Antibody Fv variants against an Amycolatopsis anti-sigma factor antagonist

The target is an anti-sigma factor antagonist from Amycolatopsis: MPQAFATRWTREGSEVVVTIAGEVDLTTAPRVREAVKDARDSVAPVALTTVILDLSEVEHLDSLGLAVLVETAAECHSAEQALALVCPTPVVTRPLEMTGLDGILTITASLEEAREAARKYLSGKA

The starting Fv, with heavy (HC) and light (LC) chains each numbered sequentially: VH: QVQLVQSGAEVKKPGASVKVSCKASGYYFTFPAVNWMRQAPGQGLEWMGWIDGVRDKATYADKFQGRVTFTLDTSISTAYMELSRLRSDDTAVYYCARIDPVHRGFLYWGQGTLVTVSS VL: DVVMTQSPLSLPVTLGQPASISCRSSQSLDQYIPINFLHWYLQKPGQSPQLLIYLVSNRASGVPDRFSGSGSGTDFTLKISRVEAEDVGVYYCMQNVGAPYTFGQGTKLEIK

Modelled complex:
């Protein structure tokens, strides 16, 4: 049964996790962008270290969704924040691989792996 | 300041293997990806592939598939490129480089490692 | 594979004069994501390549404003409004829309 498009986010200290479900396309990509912005704004910029995008319930990801991921990566990088994606399914990993974004974005299979990748990113600073 | 420092020049005979190291220092690691390029004398740049340090997954250009192996040691922030069954036309300067999410291009390059393959 | 074709391959220029380098891709670079992942590098004699222009038209830090980039889709151009002695080297365009990442053949800029 197809899942309705939804976004939600949670905050734990210096980490935000944005969860996205359903189809990301022309009509929903702006809502993904807004959810990421709201999540990042919920923490003072100097305190936010880690942004995780949980894409495990995404059923479709088009070119506009990919553009949001690219924009988010640039924003987090500029702010010295770790970004990691949770992408356990080919629905998300295949588009990333076909466009070469898997060489640019931090892709993981689980929330636990995403947190570890973020920690390694942050420990490599300086 | 971000630096990529590569191992020194090597001279090899045909049929041998070479392993070039690329150590990152300064900013950003977990190594989202380390790319490898080469440049034969007087020639242009050629992409060989990358390794994703998070998934420890490599992508190789078709030309090098089966002869090149990329590895990482994230504990010392070092990437390795090993090229086997060397031929004289593998003589080149080998570069590591990294993309960053803002520029999307190769902002940081190693100094290059000359590998000379001669009998 | 996306083939990147540069023109000219050799570019002798008088100091103070403009220069223009063309880069053409065999496929549209914005066909999958509406972003042209096209970059220009300068390799000065004896040095590693350095990023000059990223994402078609953005100058990397420290790059003088006499350098500009333009284009979209399959046709891209690097311009130098007034060539200076320090601009000598080989210019490469590069796409990284997807693997394999590919470079143009290079354009050798020389002062004549």
């Amino acid at each position: 049964m197809p899942q309705a498009f939804a976004t939600r986010w949670t905050r734990e200290g210096s980490e935000v996790v944005v969860t996205i479900a359903g189809e990301v396309d022309l009509t929903t990509a702006p809502r993904v962008r807004e959810a990421v912005k709201d999540a990042r704004d919920s923490v003072a910029p100097v305190a936010l270290t880690t942004v995780i995008l949980d894409l495990s319930e995404v059923e479709h990801l088009d070119s506009l969704g990919l553009a949001v991921l690219v924009e988010t990566a640039a924003e987090c990088h500029s702010a010295e924040q770790a970004l990691a994606l949770v992408c356990p399914t080919p629905v998300v990993t295949r588009p990333l691989e076909m466009t070469g974004l898997d060489g640019i974005l931090t892709i993981t299979a689980s929330l636990e792996e995403a947190r570890e990748a973020a920690r390694k990113y942050l420990s490599g600073k300086a | 300041q971000v630096q990529l420092v590569q191992s020194g020049a090597e001279v090899k005979k045909p049929g041998a293997s070479v392993k070039v190291s690329c150590k990152a220092s300064g900013y950003y690691f977990t190594f989202p990806a380390v790319n490898w390029m080469r440049q034969a004398p007087g020639q242009g740049l050629e992409w060989m592939g990358w390794i994703d340090g998070v998934r420890d997954k490599a992508t190789y250009a078709d030309k090098f598939q089966g002869r090149v192996t990329f590895t990482l040691d994230t504990s010392i922030s070092t990437a390795y490129m090993e090229l086997s069954r060397l031929r004289s036309d593998d003589t080149a300067v080998y570069y590591c480089a990294r993309i960053d999410p803002v520029h999307r291009g190769f902002l940081y390059w190693g100094q290059g490692t000359l590998v000379t393959v001669s009998s | 594979d996306v083939v990147m074709t540069q023109s000219p391959l050799s570019l002798p220029v008088t100091l103070g004069q403009p220069a223009s380098i063309s880069c053409r891709s065999s496929q549209s670079l914005d066909q999958y994501i509406p972003i042209n992942f096209l970059h220009w590098y300068l390799q000065k004699p004896g040095q590693s390549p350095q990023l000059l222009i990223y994402l078609v038209s953005n100058r990397a830090s420290g790059v003088p404003d006499r350098f500009s980039g333009s284009g979209s889709g399959t046709d891209f151009t690097l311009k130098i409004s007034r060539v200076e002695a320090e601009d000598v080297g080989v210019y490469y365009c590069m796409q990284n829309v997807g693997a394999p990442y590919t470079f143009g053949q290079g354009t050798k800029l020389e002062i004549k």

All structures and binding outcomes here are computed, not measured.

The first mutant is HC D100S/LC A60L. HC D100, in CDR-H3, lies against target H77 and hydrogen-bonds to it, while LC A60, in CDR-L2, has no stable contact. Predicted binding is far weaker than for the starting design, with no reliable pose. Losing the H77 interaction is a plausible cause, though neither substitution is tested alone.

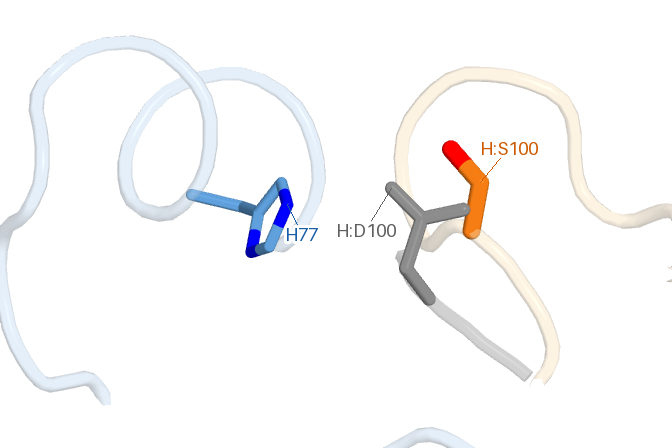
HC D100S beside target H77, with the old side chain in gray, the new one in orange and the target in blue. Throughout, dashed lines are the polar contacts of just the one model drawn; only those that persist from model to model count as bonds in the text.

HC G26N/R55K also comes from the starting design. HC G26, in CDR-H1, grazes target A126, and HC R55, in CDR-H2, forms salt bridges with target E97 and D102 and rests on I107. The mutant ranks far lower and cannot be placed with confidence. Lysine keeps the charge but may not span both acidic groups, or the loop may need glycine's flexibility.

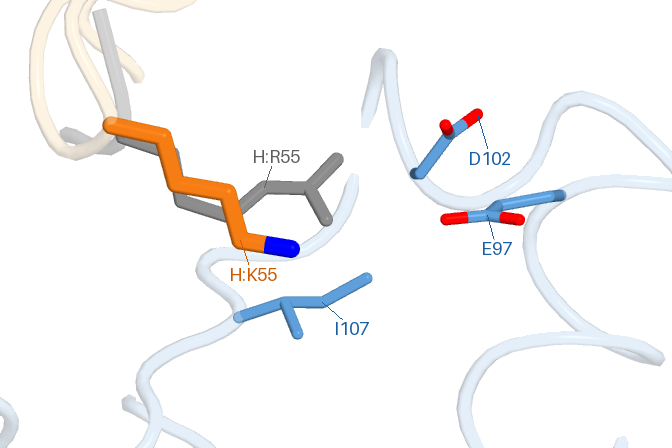
HC R55K with target E97, D102 and I107.

In HC P101A/LC G98A, the original CDR-H3 proline sits on helical target residues A73 and H77, and the CDR-L3 glycine brushes target T99 and G100. This mutant is predicted to bind far worse. Its contacts are uncertain, but removing proline could cost both packing and loop rigidity.

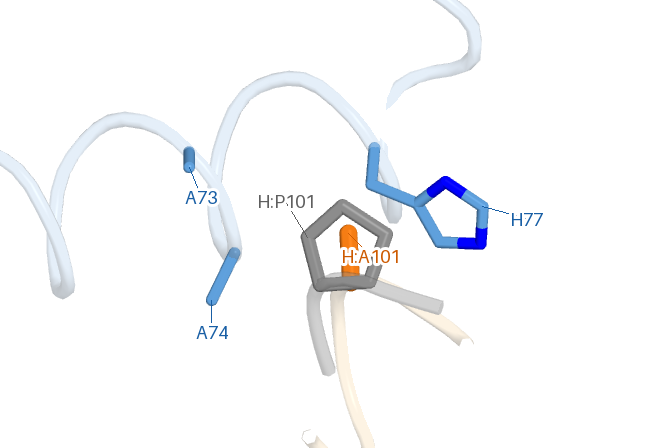
HC P101A laid onto the starting pose, with target A73, A74 and H77.

HC R55G/LC Y32F replaces the arginine that pairs with target E97 and D102, along with a CDR-L1 tyrosine that lightly touches target S63 and T99. It is far inferior by the score and has no dependable pose. Losing a whole charged side chain seems likelier to matter than losing a peripheral hydroxyl, but the effects are not separated.

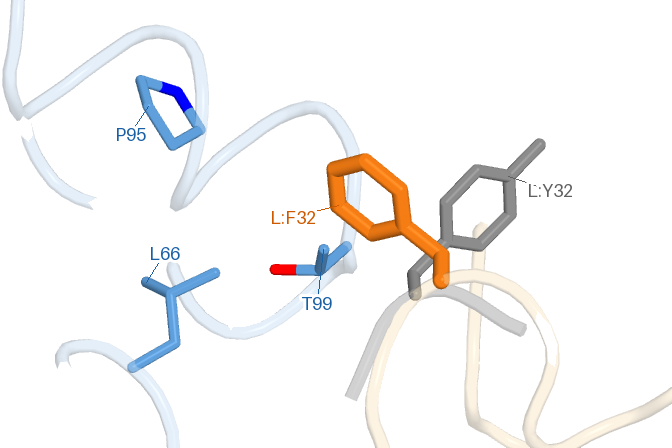
LC Y32F laid onto the starting pose, with target L66, P95 and T99.

LC I33T changes a CDR-L1 residue nestled among target L66, A67, T99 and L101. The mutant ranks far worse, and its position on the target is unresolved. Threonine is smaller and more polar than isoleucine, so it probably suits this largely hydrophobic patch poorly.

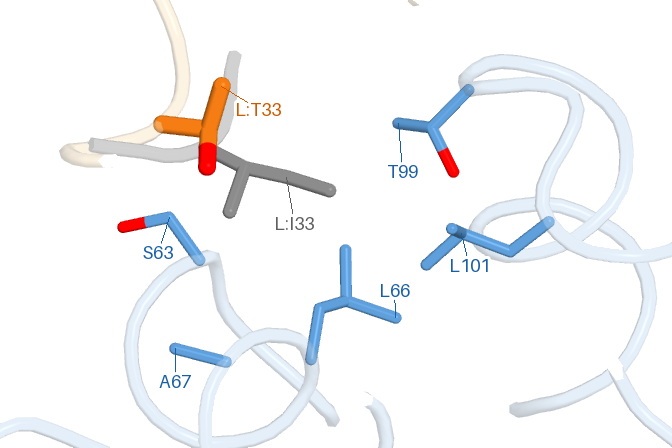
LC I33T laid onto the starting pose, with target S63, L66, A67, T99 and L101.

HC G26L/LC Y32H alters the glycine that skims target A126 and the tyrosine that skims target S63 and T99. Predicted binding is much weaker, with no trustworthy pose. Such faint original contacts do not explain so large a drop.

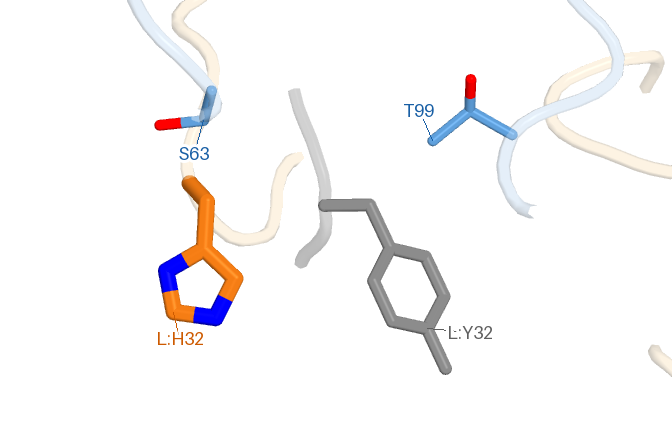
LC Y32H laid onto the starting pose, with target S63 and T99.

HC T30V/D100N changes a CDR-H1 threonine lying against target K120 and Y121, plus the aspartate bonded to target H77. It ranks far lower, and no clear complex emerges. Asparagine keeps aspartate's shape without its charge, so the charge may matter, although HC T30V could also contribute.

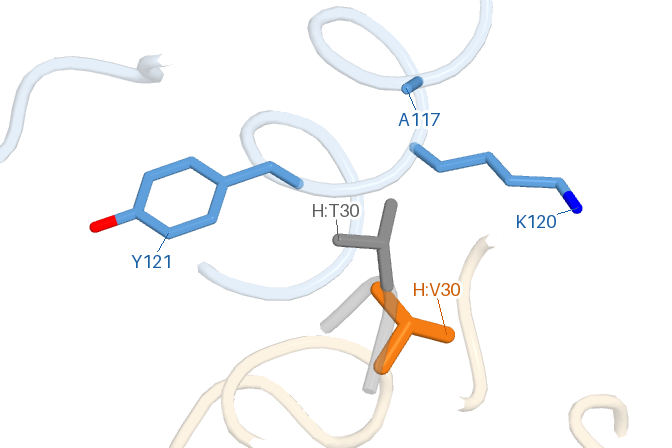
HC T30V with target A117, K120 and Y121.

In HC V102T/LC P34V, the original CDR-H3 valine contacts target A74 and H77, and the CDR-L1 proline contacts target S63. The mutant is predicted to bind much worse, with its placement in doubt. A hydroxyl in a nonpolar contact, a loosened CDR-L1, or both could be responsible.

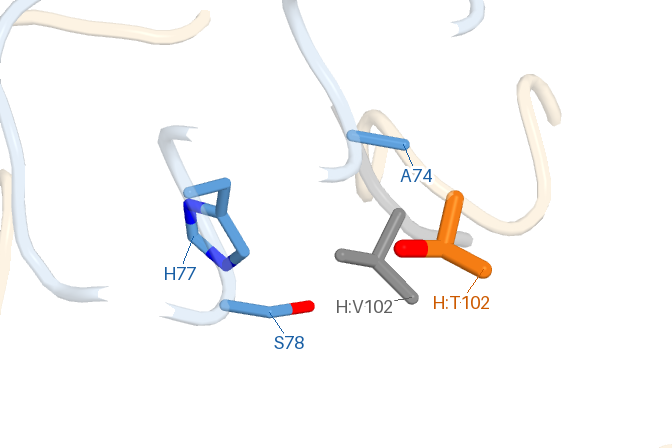
HC V102T with target A74, H77 and S78.

HC D100H/LC G98S revisits the partner of target H77 and the glycine beside target T99 and G100. By the score it is far inferior, and its contacts cannot be assigned. Serine, asparagine and histidine at HC 100 all accompany large drops, suggesting a preference for aspartate, though each comes with a second substitution.

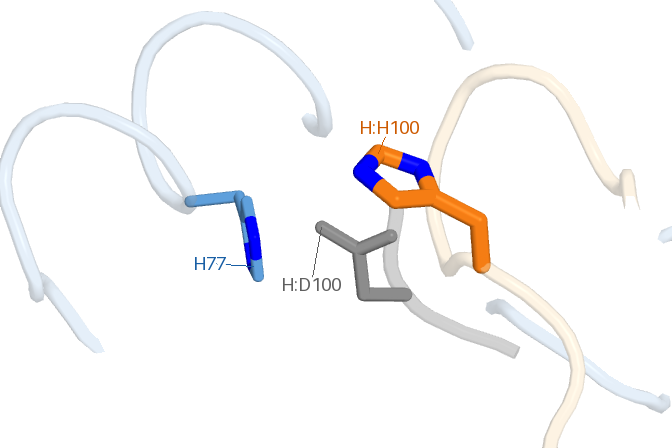
HC D100H with target H77.

HC R55Y changes only the arginine that meets target E97, D102 and I107. Predicted binding is far weaker, without a reliable pose, so the starting design remains the best design so far. Tyrosine cannot form salt bridges. Taken with the lysine and glycine mutants, this suggests that arginine's charge and reach both matter here.

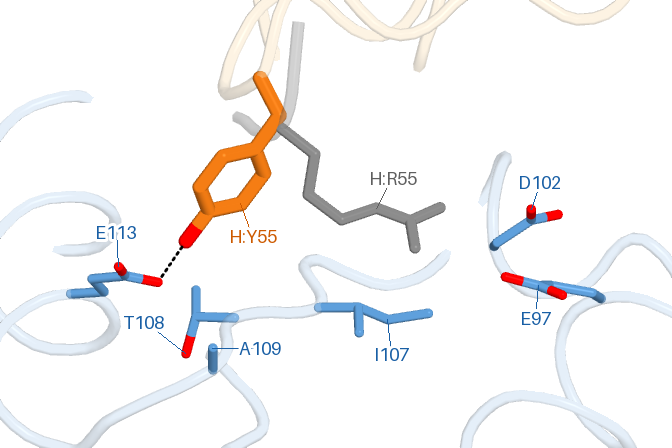
HC R55Y with nearby target residues including E97, D102 and I107.

HC F31S replaces a CDR-H1 phenylalanine that makes no consistent contact with the target. The mutant ranks higher and becomes the best design so far. The serine just reaches target I104. That contact is so light that the gain more likely comes from removing a bulky ring that hinders the loop's fit.

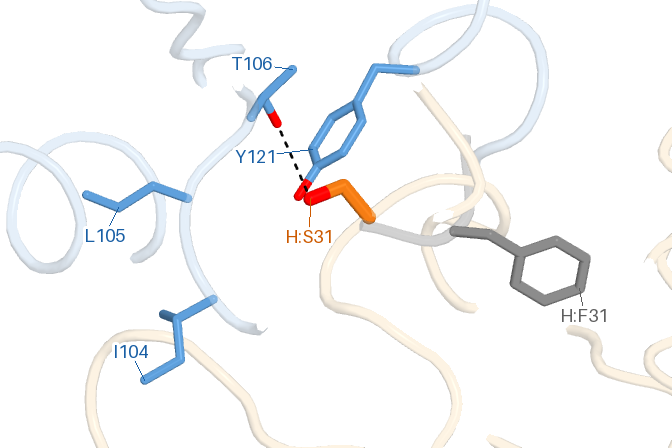
HC F31S with target I104, L105, T106 and Y121.

On that background, HC S31F/P32L restores the phenylalanine in place of the serine near target I104 and replaces the adjacent proline, which rests on I104. It is predicted to bind worse and is not kept. HC F31 now meets target K120, while HC L32 only grazes target I104 and T106. Elsewhere, HC Y28 gains contact with target H77, and HC R104 loses target V70. The returning ring, looser packing at I104, or both may explain the decline.

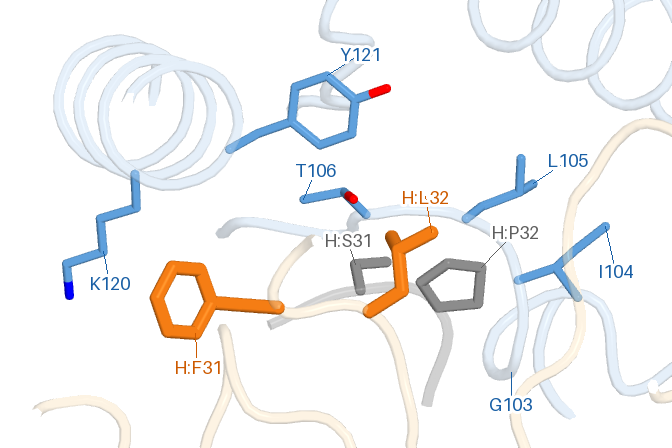
HC S31F/P32L with target residues including I104, T106 and K120.

HC P32N changes the proline on target I104 while keeping HC S31. It ranks far worse than the best design so far. The asparagine has no stable target contact, suggesting that proline supplies nonpolar packing and a loop shape that neither asparagine nor leucine reproduces.

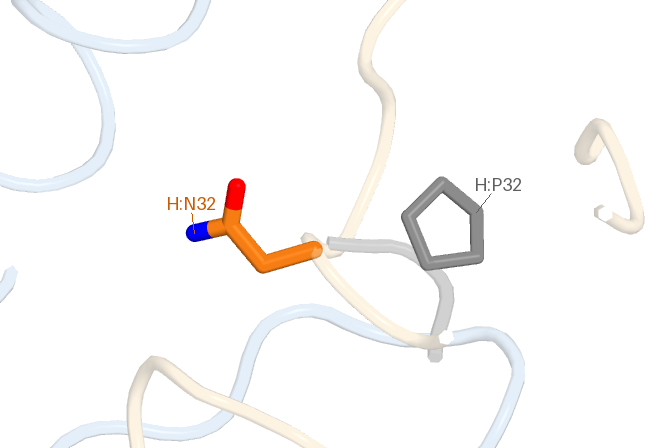
HC P32N with the earlier binder laid onto the new pose and no target residue close enough to draw.

HC V102I enlarges the side chain lying against target A74 and H77. Predicted binding is weaker, so valine stays. Isoleucine keeps those contacts and adds target S78, so lost contacts are not the explanation. The extra bulk may fit less comfortably against the helix.

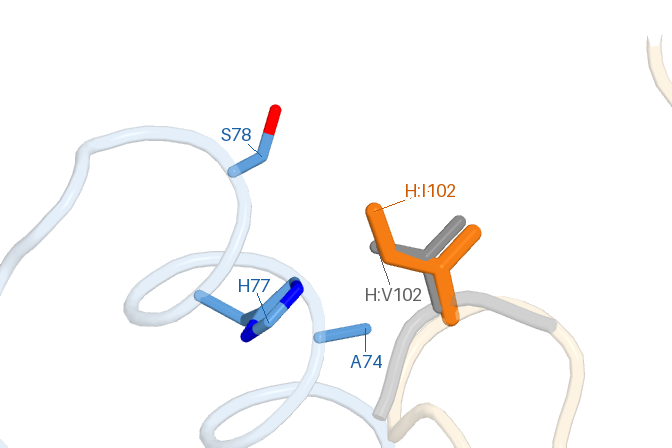
HC V102I with target A74, H77 and S78.

HC G53E/LC A99L changes residues in CDR-H2 and CDR-L3 that have no steady hold on the target. The mutant is predicted to bind far better, and both substitutions join HC F31S in the best design so far. LC L99 lies against target G100, while HC E53 has no stable partner. HC S31 gains a hydrogen bond to the backbone of target I104, and LC F37 reaches target V70. The Fv may be seated more snugly, but neither substitution can be credited alone.

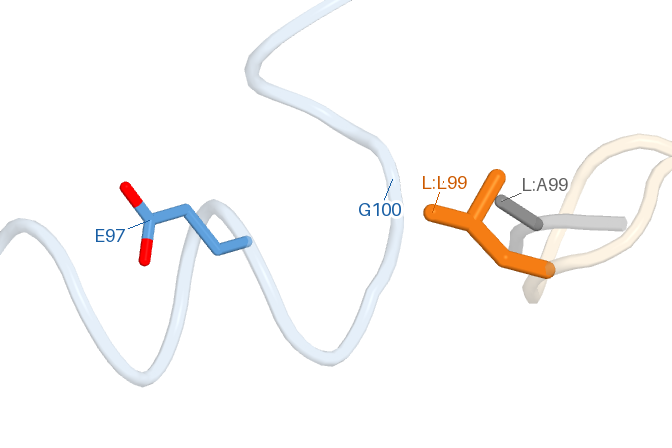
LC A99L with target E97 and G100.

HC T30V/R104T changes the threonine that now only brushes target Y121 and a CDR-H3 arginine resting on target I104. The mutant is superior by the score and is kept. Both new residues retain those contacts. Backbone-to-backbone hydrogen bonds appear from HC Y28 to target S123 and from HC F29 to target Y121, and LC I35 gains contact with target A67. The benefit therefore looks indirect, and either substitution could drive it. Valine's acceptance here hints that HC D100N caused the earlier HC T30V/D100N drop, though the backgrounds differ.

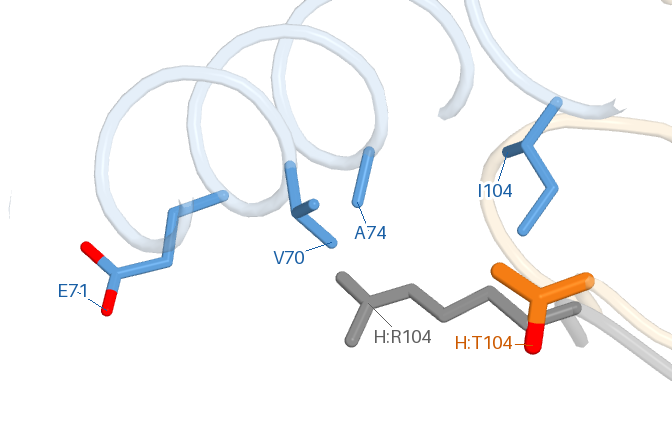
HC R104T with target V70, E71, A74 and I104.

The best design overall carries HC T30V/F31S/G53E/R104T and LC A99L. It is predicted to bind far better than the start, with a confidently modelled interface.

Its sequence is: VH: QVQLVQSGAEVKKPGASVKVSCKASGYYFVSPAVNWMRQAPGQGLEWMGWIDEVRDKATYADKFQGRVTFTLDTSISTAYMELSRLRSDDTAVYYCARIDPVHTGFLYWGQGTLVTVSS VL: DVVMTQSPLSLPVTLGQPASISCRSSQSLDQYIPINFLHWYLQKPGQSPQLLIYLVSNRASGVPDRFSGSGSGTDFTLKISRVEAEDVGVYYCMQNVGLPYTFGQGTKLEIK

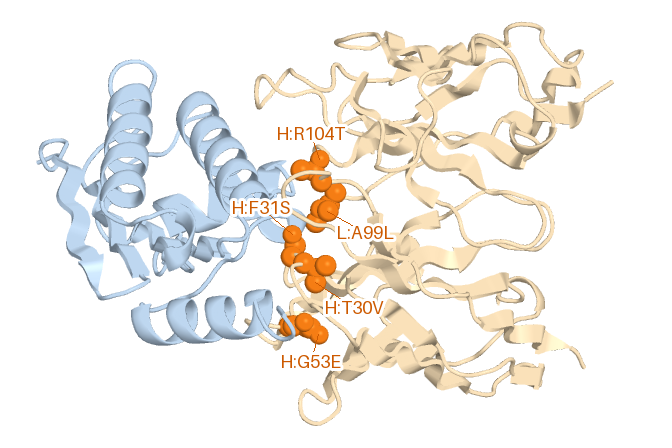
The final complex, with the target in pale blue, the binder in pale orange and side chains that differ from the start as orange spheres.

The predictions favor nonpolar side chains against the target's helices. LC I33, I35 and F37 cover the patch formed by target L66, A67, V70 and L101. HC P101 and V102 fit against target A73, A74 and H77, with aspartate apparently preferred at HC 100. In CDR-H1, they favor a small serine at HC 31 that bonds to the backbone of target I104, proline at HC 32, and aromatic HC Y27, Y28 and F29 along the target's C-terminal stretch.

They also favor complementary charges in CDR-H2. In the final model, HC K57 pairs with target E97 and HC E53 with target K120. Arginine is the preferred residue at HC 55 in the starting background, although the final model retains only its packing on target I107. Leucine at LC 99, valine at HC 30, threonine at HC 104 and glutamate at HC 53 are supported only as parts of paired substitutions. The single substitutions argue against a small polar residue at LC 33, asparagine at HC 32, tyrosine at HC 55, and extra bulk at HC 31 or HC 102.